# Nanobody variants against dUTP diphosphatase

Target, dUTP diphosphatase from Anaerococcus: MRYKAPYELVKKDGDQGWDIRSTKDRFLNKGQTVTFPTGLHIEFDEGTGALVVPRSGLSSKGILCHLGLVDSSYRGEIGVNLTNLGDKPYKVHEGDRIGQLVFFDEKKVSLEKVEEISNDTERGSSGFGSSGR

Starting nanobody, numbered sequentially along its chain: DVQLVESGGGLVQPGGSLRLSCAASGFTSSVSVMSWFRQAPGKEREFIGAIDTSTGGTYYADSEKGRFTISRDNSKNTLYLQMNSLRPEDTAVYYCAATNSNYFKEPSDYTYWGQGTLVTVSS

Backbone model:
Amino acid sequence: MRYKAPYELVKKDGDQGWDIRSTKDRFLNKGQTVTFPTGLHIEFDEGTGALVVPRSGLSSKGILCHLGLVDSSYRGEIGVNLTNLGDKPYKVHEGDRIGQLVFFDEKKVSLEKVEEISNDTERGSSGFGSSGR
Amino acid sequence: DVQLVESGGGLVQPGGSLRLSCAASGFTSSVSVMSWFRQAPGKEREFIGAIDTSTGGTYYADSEKGRFTISRDNSKNTLYLQMNSLRPEDTAVYYCAATNSNYFKEPSDYTYWGQGTLVTVSS
């Protein structure tokens, strides 16, 4: 995979995500949602997916990082949406780590729309059935 | 070494206006927020508002709606507080402060403080 960013992407041993940094200083007022520029562009093939996910350090302060699915066809800048659900206004500094990027294998599925689904299982729709286990 | 010096305080009649200045010297890249606080006699320091030193974006306390305006002269490293429609309850010592913290609403968030300038609103 190839990337363009004004910083090095870093992933610590044992971590699943790559830190994403803000390229802008901005107040994030209580209750406010802001899309932060990151300068991050990434290139990956079909069959791989990517997610923007929260960092625990911000989440513990009540700063919500919105999940963001990144399609393999997307070559634009990856933004990070933050909402301040905390009780104090927060200043995001340029260079702050505001989210992380996680990659996954896309499982191919075919979905068929039906009028009803089967509940002929031990559990059915409500509990353990009469199958005798 | 950051130093902050307030000026422009004084006596003003109710309904009047006053503009405070805070001259900053020794400014470093480690200061990203400047703010005004005030302290009335026998009370704790109260946050008025803050300005982002790089973007000019402002944030005001919920209690300060529409009477006070914070601005900054980038060329002079000077912070201003324009106060309009002044009331006797605005009588206080007004402080300039600066920080690089992610939080900026509490006095404990601030590293640098000015000496203060007294504003008295009285008929």

All structures and binding changes described here are a computational model's predictions, not experimental observations.

## 1. Gly57Leu

Gly57Leu, in the binder's CDR2, ranked lower than the starting design, which remained the current lead. Gly57 had only grazed target Phe27, and the leucine candidate could not be placed reliably. Simply adding a hydrophobic side chain beside that ring was apparently of no help.

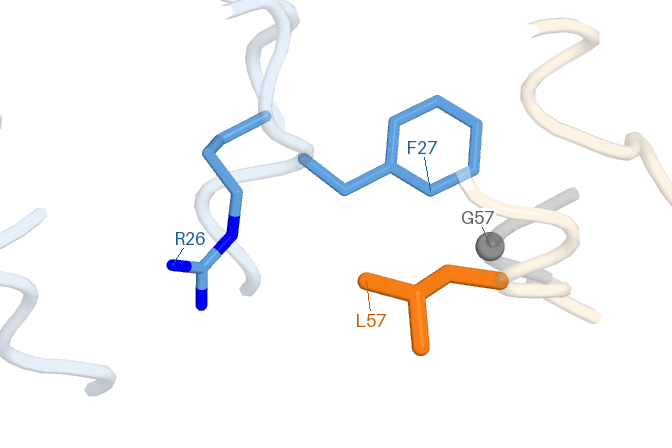
Gly57Leu near target Arg26 and Phe27, with the old residue in gray, the new side chain in orange and target residues in blue. These views use one predicted model apiece and draw its polar contacts as dashes; the discussion ignores those that don't recur across predictions.

## 2. Ala50Phe

The CDR2 replacement Ala50Phe was strongly disfavored by the calculation. Ala50 had made marginal contact with target Phe27, and no dependable binding arrangement emerged with phenylalanine. There may have been too little room for a ring in place of a methyl group.

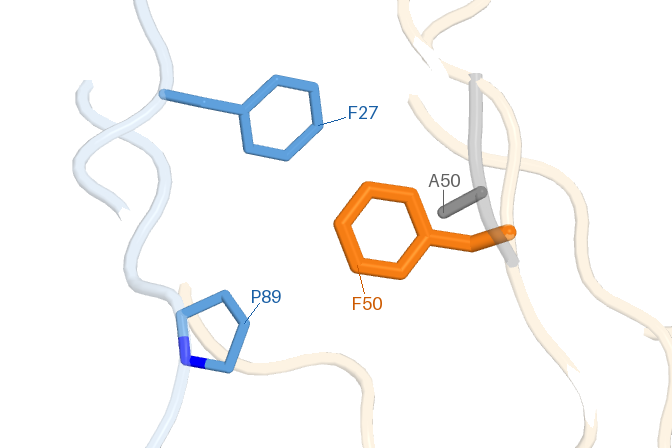
Ala50Phe beside target Phe27 and Pro89.

## 3. Asp52Lys

With Asp52Lys in CDR2, predicted binding was much weaker. Binder Asp52 had rested against target Phe27 and formed a salt bridge with target Lys91, despite lying near the target's acidic Asp25. The candidate's placement was uncertain, but reversing the charge probably turned attraction to Lys91 into repulsion.

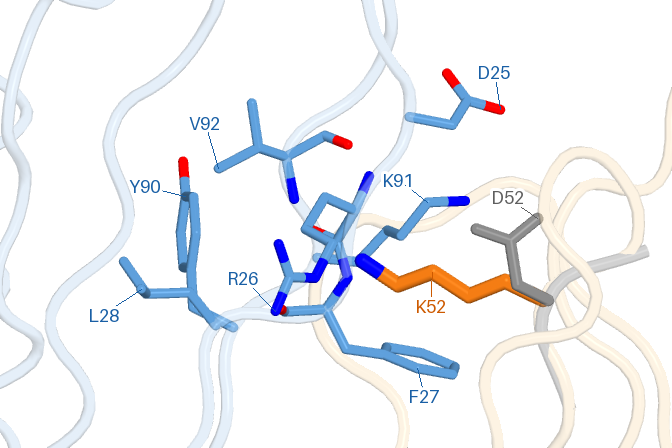
Asp52Lys laid onto the earlier design's pose, among target residues including Asp25, Phe27 and Lys91.

## 4. Tyr103Lys

Tyr103Lys, in CDR3, gave a far poorer predicted binder. The tyrosine had lain against target Lys61, Lys88 and Tyr90, whereas the lysine candidate had no trustworthy pose. The replacement likely removed a useful aromatic surface while bringing positive charge into an already positive patch.

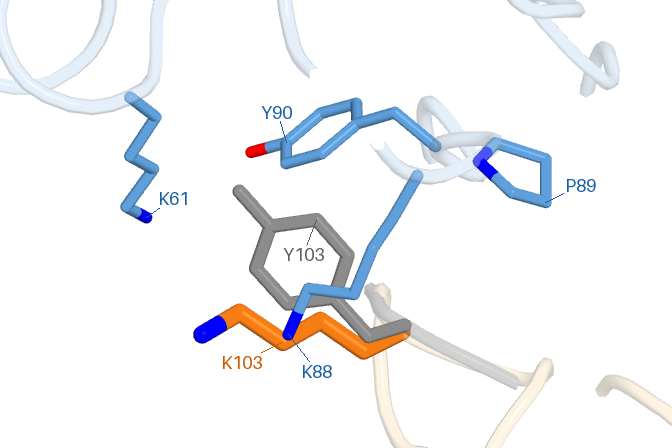
Tyr103Lys laid onto the earlier design's pose, with target Lys61, Lys88, Pro89 and Tyr90.

## 5. Thr58Val

The calculation disfavored Thr58Val in CDR2. Thr58 had scarcely reached target Phe27, and the model could not position the valine candidate with confidence. Valine keeps threonine's branched shape but lacks its hydroxyl; the contacts did not reveal why that mattered.

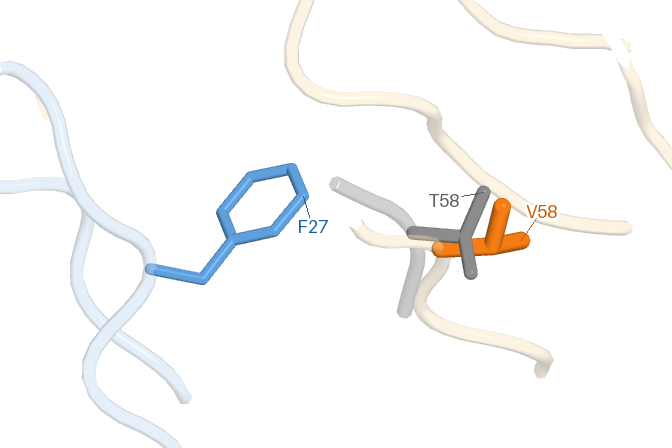
Thr58Val near target Phe27.

## 6. Phe104Trp

Predicted binding was weaker with Phe104Trp in CDR3. Phe104 had nestled among target Phe27, Pro89, Tyr90 and Lys91, and with tryptophan the binding geometry became uncertain. A site that accommodated a phenyl ring may have fitted the larger indole less well.

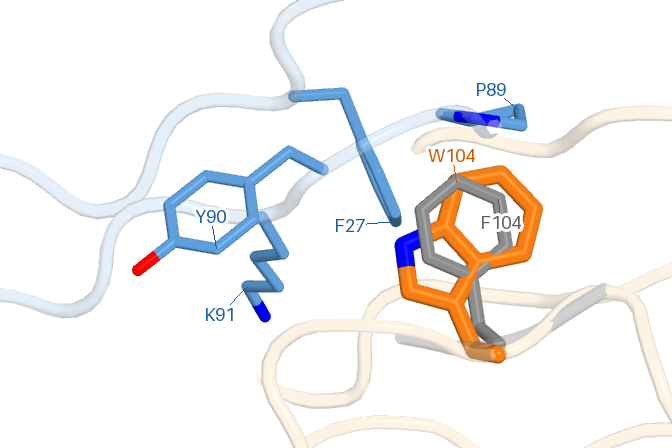
Phe104Trp among target Phe27, Pro89, Tyr90 and Lys91.

## 7. Gly57Glu

Gly57Glu, in CDR2, ranked far higher than the starting design and became the current lead. Where glycine had merely brushed the target, glutamate formed a salt bridge with target Arg26, hydrogen-bonded to the backbone of target Phe27 and packed against that residue. Given the leucine result, the gain probably came from the carboxylate's polar interactions more than from added bulk.

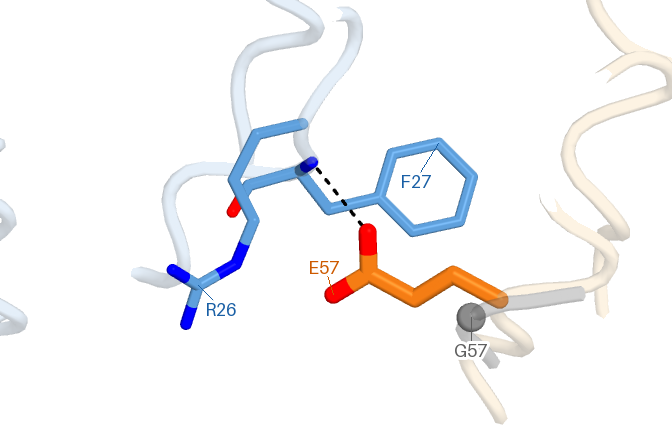
Gly57Glu beside target Arg26 and Phe27.

## 8. Tyr59Trp

Adding the CDR2 replacement Tyr59Trp to the current lead produced a much poorer predicted binder. Tryptophan touched target Phe27, Asn29 and Pro89, just as tyrosine had. Elsewhere, however, binder Glu57 lost its hydrogen bond to the target's Phe27 backbone, and binder Asn102 lost hydrogen bonds to the target's Lys91 backbone and Asp96. The larger ring may have nudged the binder out of register with these partners.

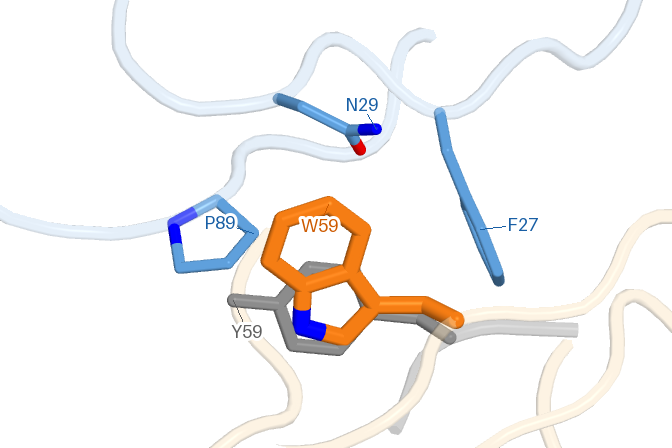
Tyr59Trp with target Phe27, Asn29 and Pro89.

## 9. Asn102Trp

Asn102Trp, in CDR3, ranked below the current lead. Asn102 had hydrogen-bonded to target Tyr90, His93, Asp96 and the Lys91 backbone. The candidate adopted a different pose, with Trp102 lying against target Arg26 and pairing backbone to backbone with target Phe27. Tryptophan presumably could not sustain the network built around the compact amide.

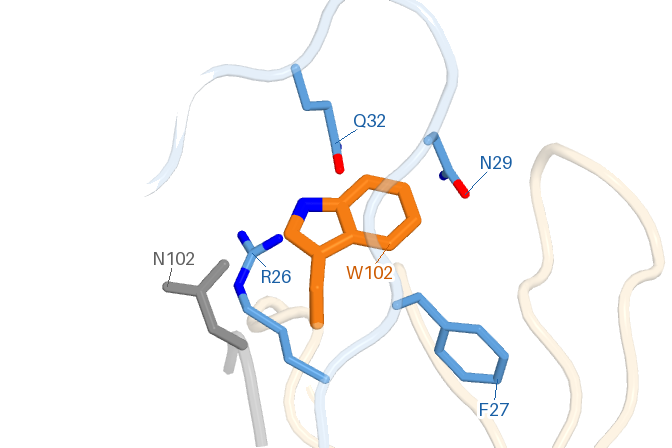
Asn102Trp with the old binder laid onto the new pose, near target Arg26, Phe27, Asn29 and Gln32.

## 10. Glu57Met

The CDR2 replacement Glu57Met made predicted binding far weaker, so glutamate stayed. Methionine lay against target Arg26 and Phe27 but made neither the salt bridge nor the backbone hydrogen bond, and binder Tyr103 lost contact with target Lys61. As with leucine, nonpolar contact seemed a poor substitute for a carboxylate here.

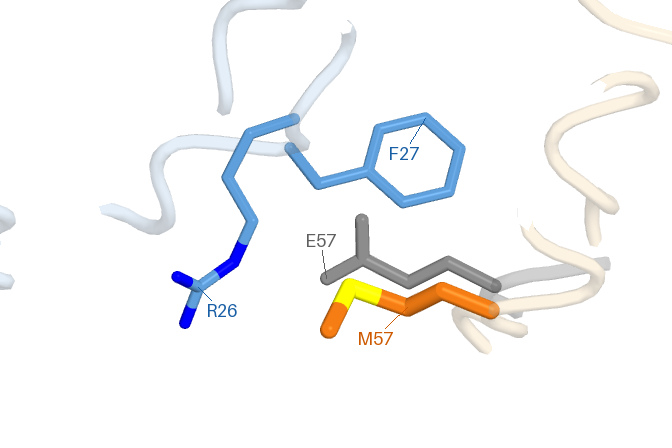
Glu57Met beside target Arg26 and Phe27.

## 11. Asp52Arg

Asp52Arg, in CDR2, was heavily disfavored. It removed the aspartate that paired with target Lys91 and touched target Phe27, and no reliable complex was obtained. Arginine and lysine thus fared alike, suggesting that a long, positive side chain did not suit this position even with target Asp25 nearby.

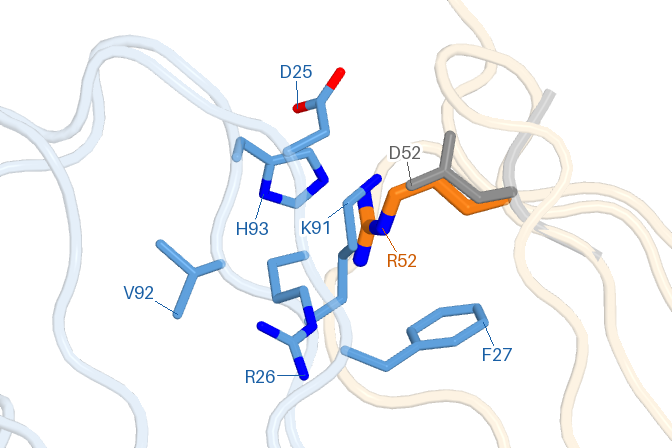
Asp52Arg laid onto the earlier design's pose, among target residues including Asp25, Phe27, Lys91 and His93.

## 12. Ser54Arg

Ser54Arg, in CDR2, gave a better predicted binder and joined Glu57 in the current lead. Serine had hydrogen-bonded to target Asp25; arginine formed salt bridges with both Asp25 and target Glu94. Its reach and positive charge appeared to suit these acidic residues.

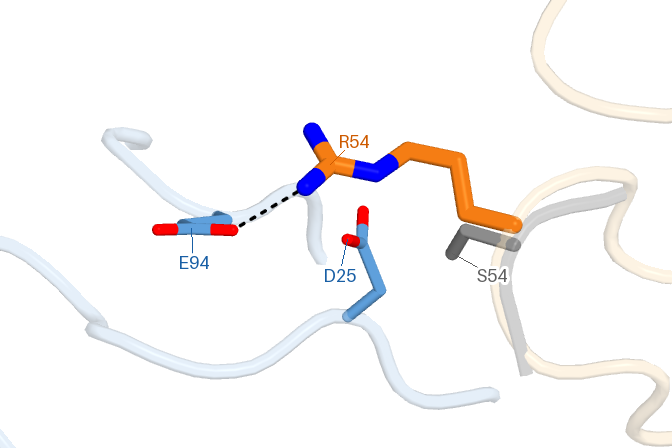
Ser54Arg with target Asp25 and Glu94.

## 13. Lys105Thr

The CDR3 replacement Lys105Thr was favored by the calculation and was carried forward with Glu57 and Arg54. Both lysine and threonine rested on target Pro89, so the contacts left the gain unexplained. One possibility was relief from positive charge in the vicinity of target Lys88.

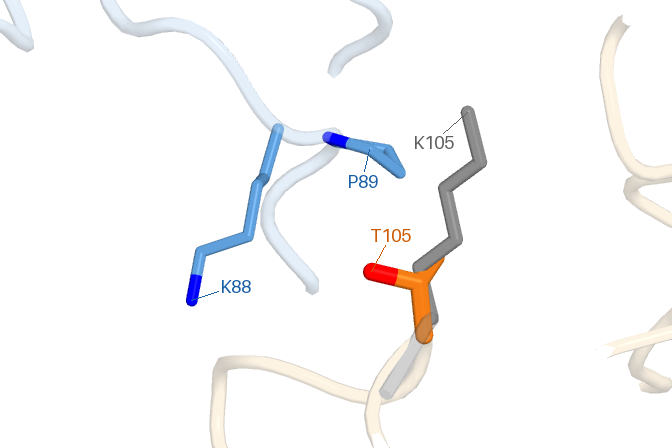
Lys105Thr near target Lys88 and Pro89.

## 14. Val33Tyr

Val33Tyr, in CDR1, ranked far below the current lead. Valine had made only glancing contact with target Phe27 and Lys91, and the tyrosine candidate settled into no convincing pose. The ring may have crowded the region where binder Asp52 and Phe104 met those same residues.

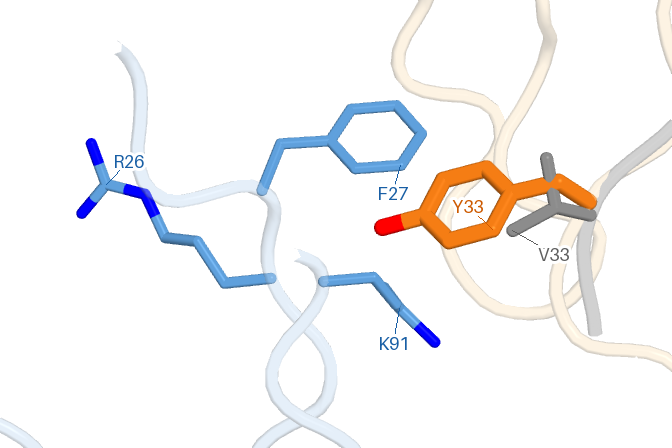
Val33Tyr laid onto the earlier design's pose, with target Arg26, Phe27 and Lys91.

## 15. Glu106Ser

Glu106Ser, in CDR3, left predicted binding essentially unchanged and was not kept. Glutamate had hardly touched target Lys88, and serine made no persistent contact with the target. This peripheral side chain seemed to contribute little.

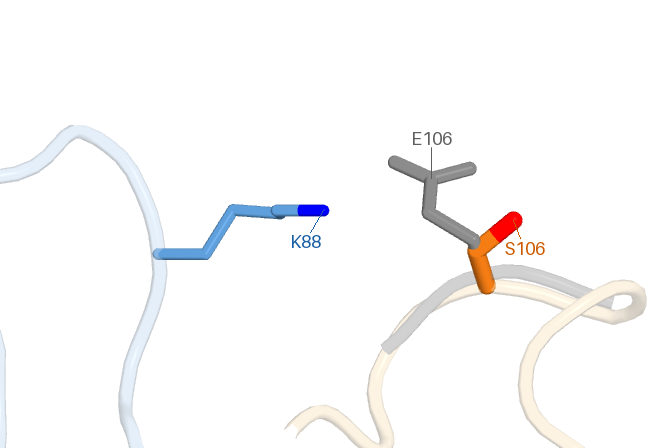
Glu106Ser near target Lys88.

## The highest-ranked design

The best candidate in the series carried Ser54Arg, Gly57Glu and Lys105Thr. It ranked far above the starting design, and its interface was predicted with confidence.

Final sequence: DVQLVESGGGLVQPGGSLRLSCAASGFTSSVSVMSWFRQAPGKEREFIGAIDTRTGETYYADSEKGRFTISRDNSKNTLYLQMNSLRPEDTAVYYCAATNSNYFTEPSDYTYWGQGTLVTVSS

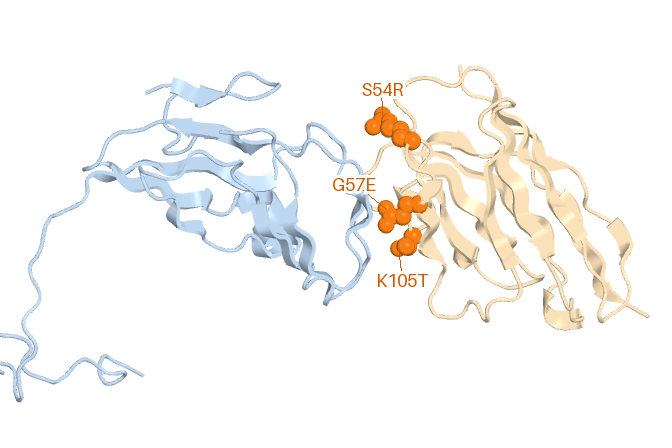
The whole final complex, with the target in pale blue, the binder in pale orange and the Ser54Arg, Gly57Glu and Lys105Thr side chains as orange spheres.

In the final model, binder Glu57 kept its packing and backbone hydrogen bond with target Phe27, and binder Arg54 kept its salbridge with target Asp25 while lying near the like charge of target Lys91. The bridges to target Arg26 and Glu94 were absent, making them less certain features.

## What this target wants from a binder

The predictions favored an interface carried mainly by CDR2 and CDR3. The binder's aromatic Tyr59, Tyr103 and Phe104 covered the target surface around Phe27, Pro89 and Tyr90. A small amide at binder position 102 hydrogen-bonded to the target's Lys91 backbone, His93 and Asp96, while binder Ser32 and the Asn100 backbone also engaged His93.

Charge preferences depended on the exact binder position. The calculation favored aspartate at 52 facing target Lys91, arginine at 54 facing target Asp25, and glutamate at 57 beside target Arg26 and Phe27. It also preferred threonine to lysine at 105 and to valine at 58.

The predictions argued against positive side chains at binder positions 52 and 103, hydrophobic ones at 57, aromatic rings at 33 and 50, and tryptophan at 59, 102 or 104.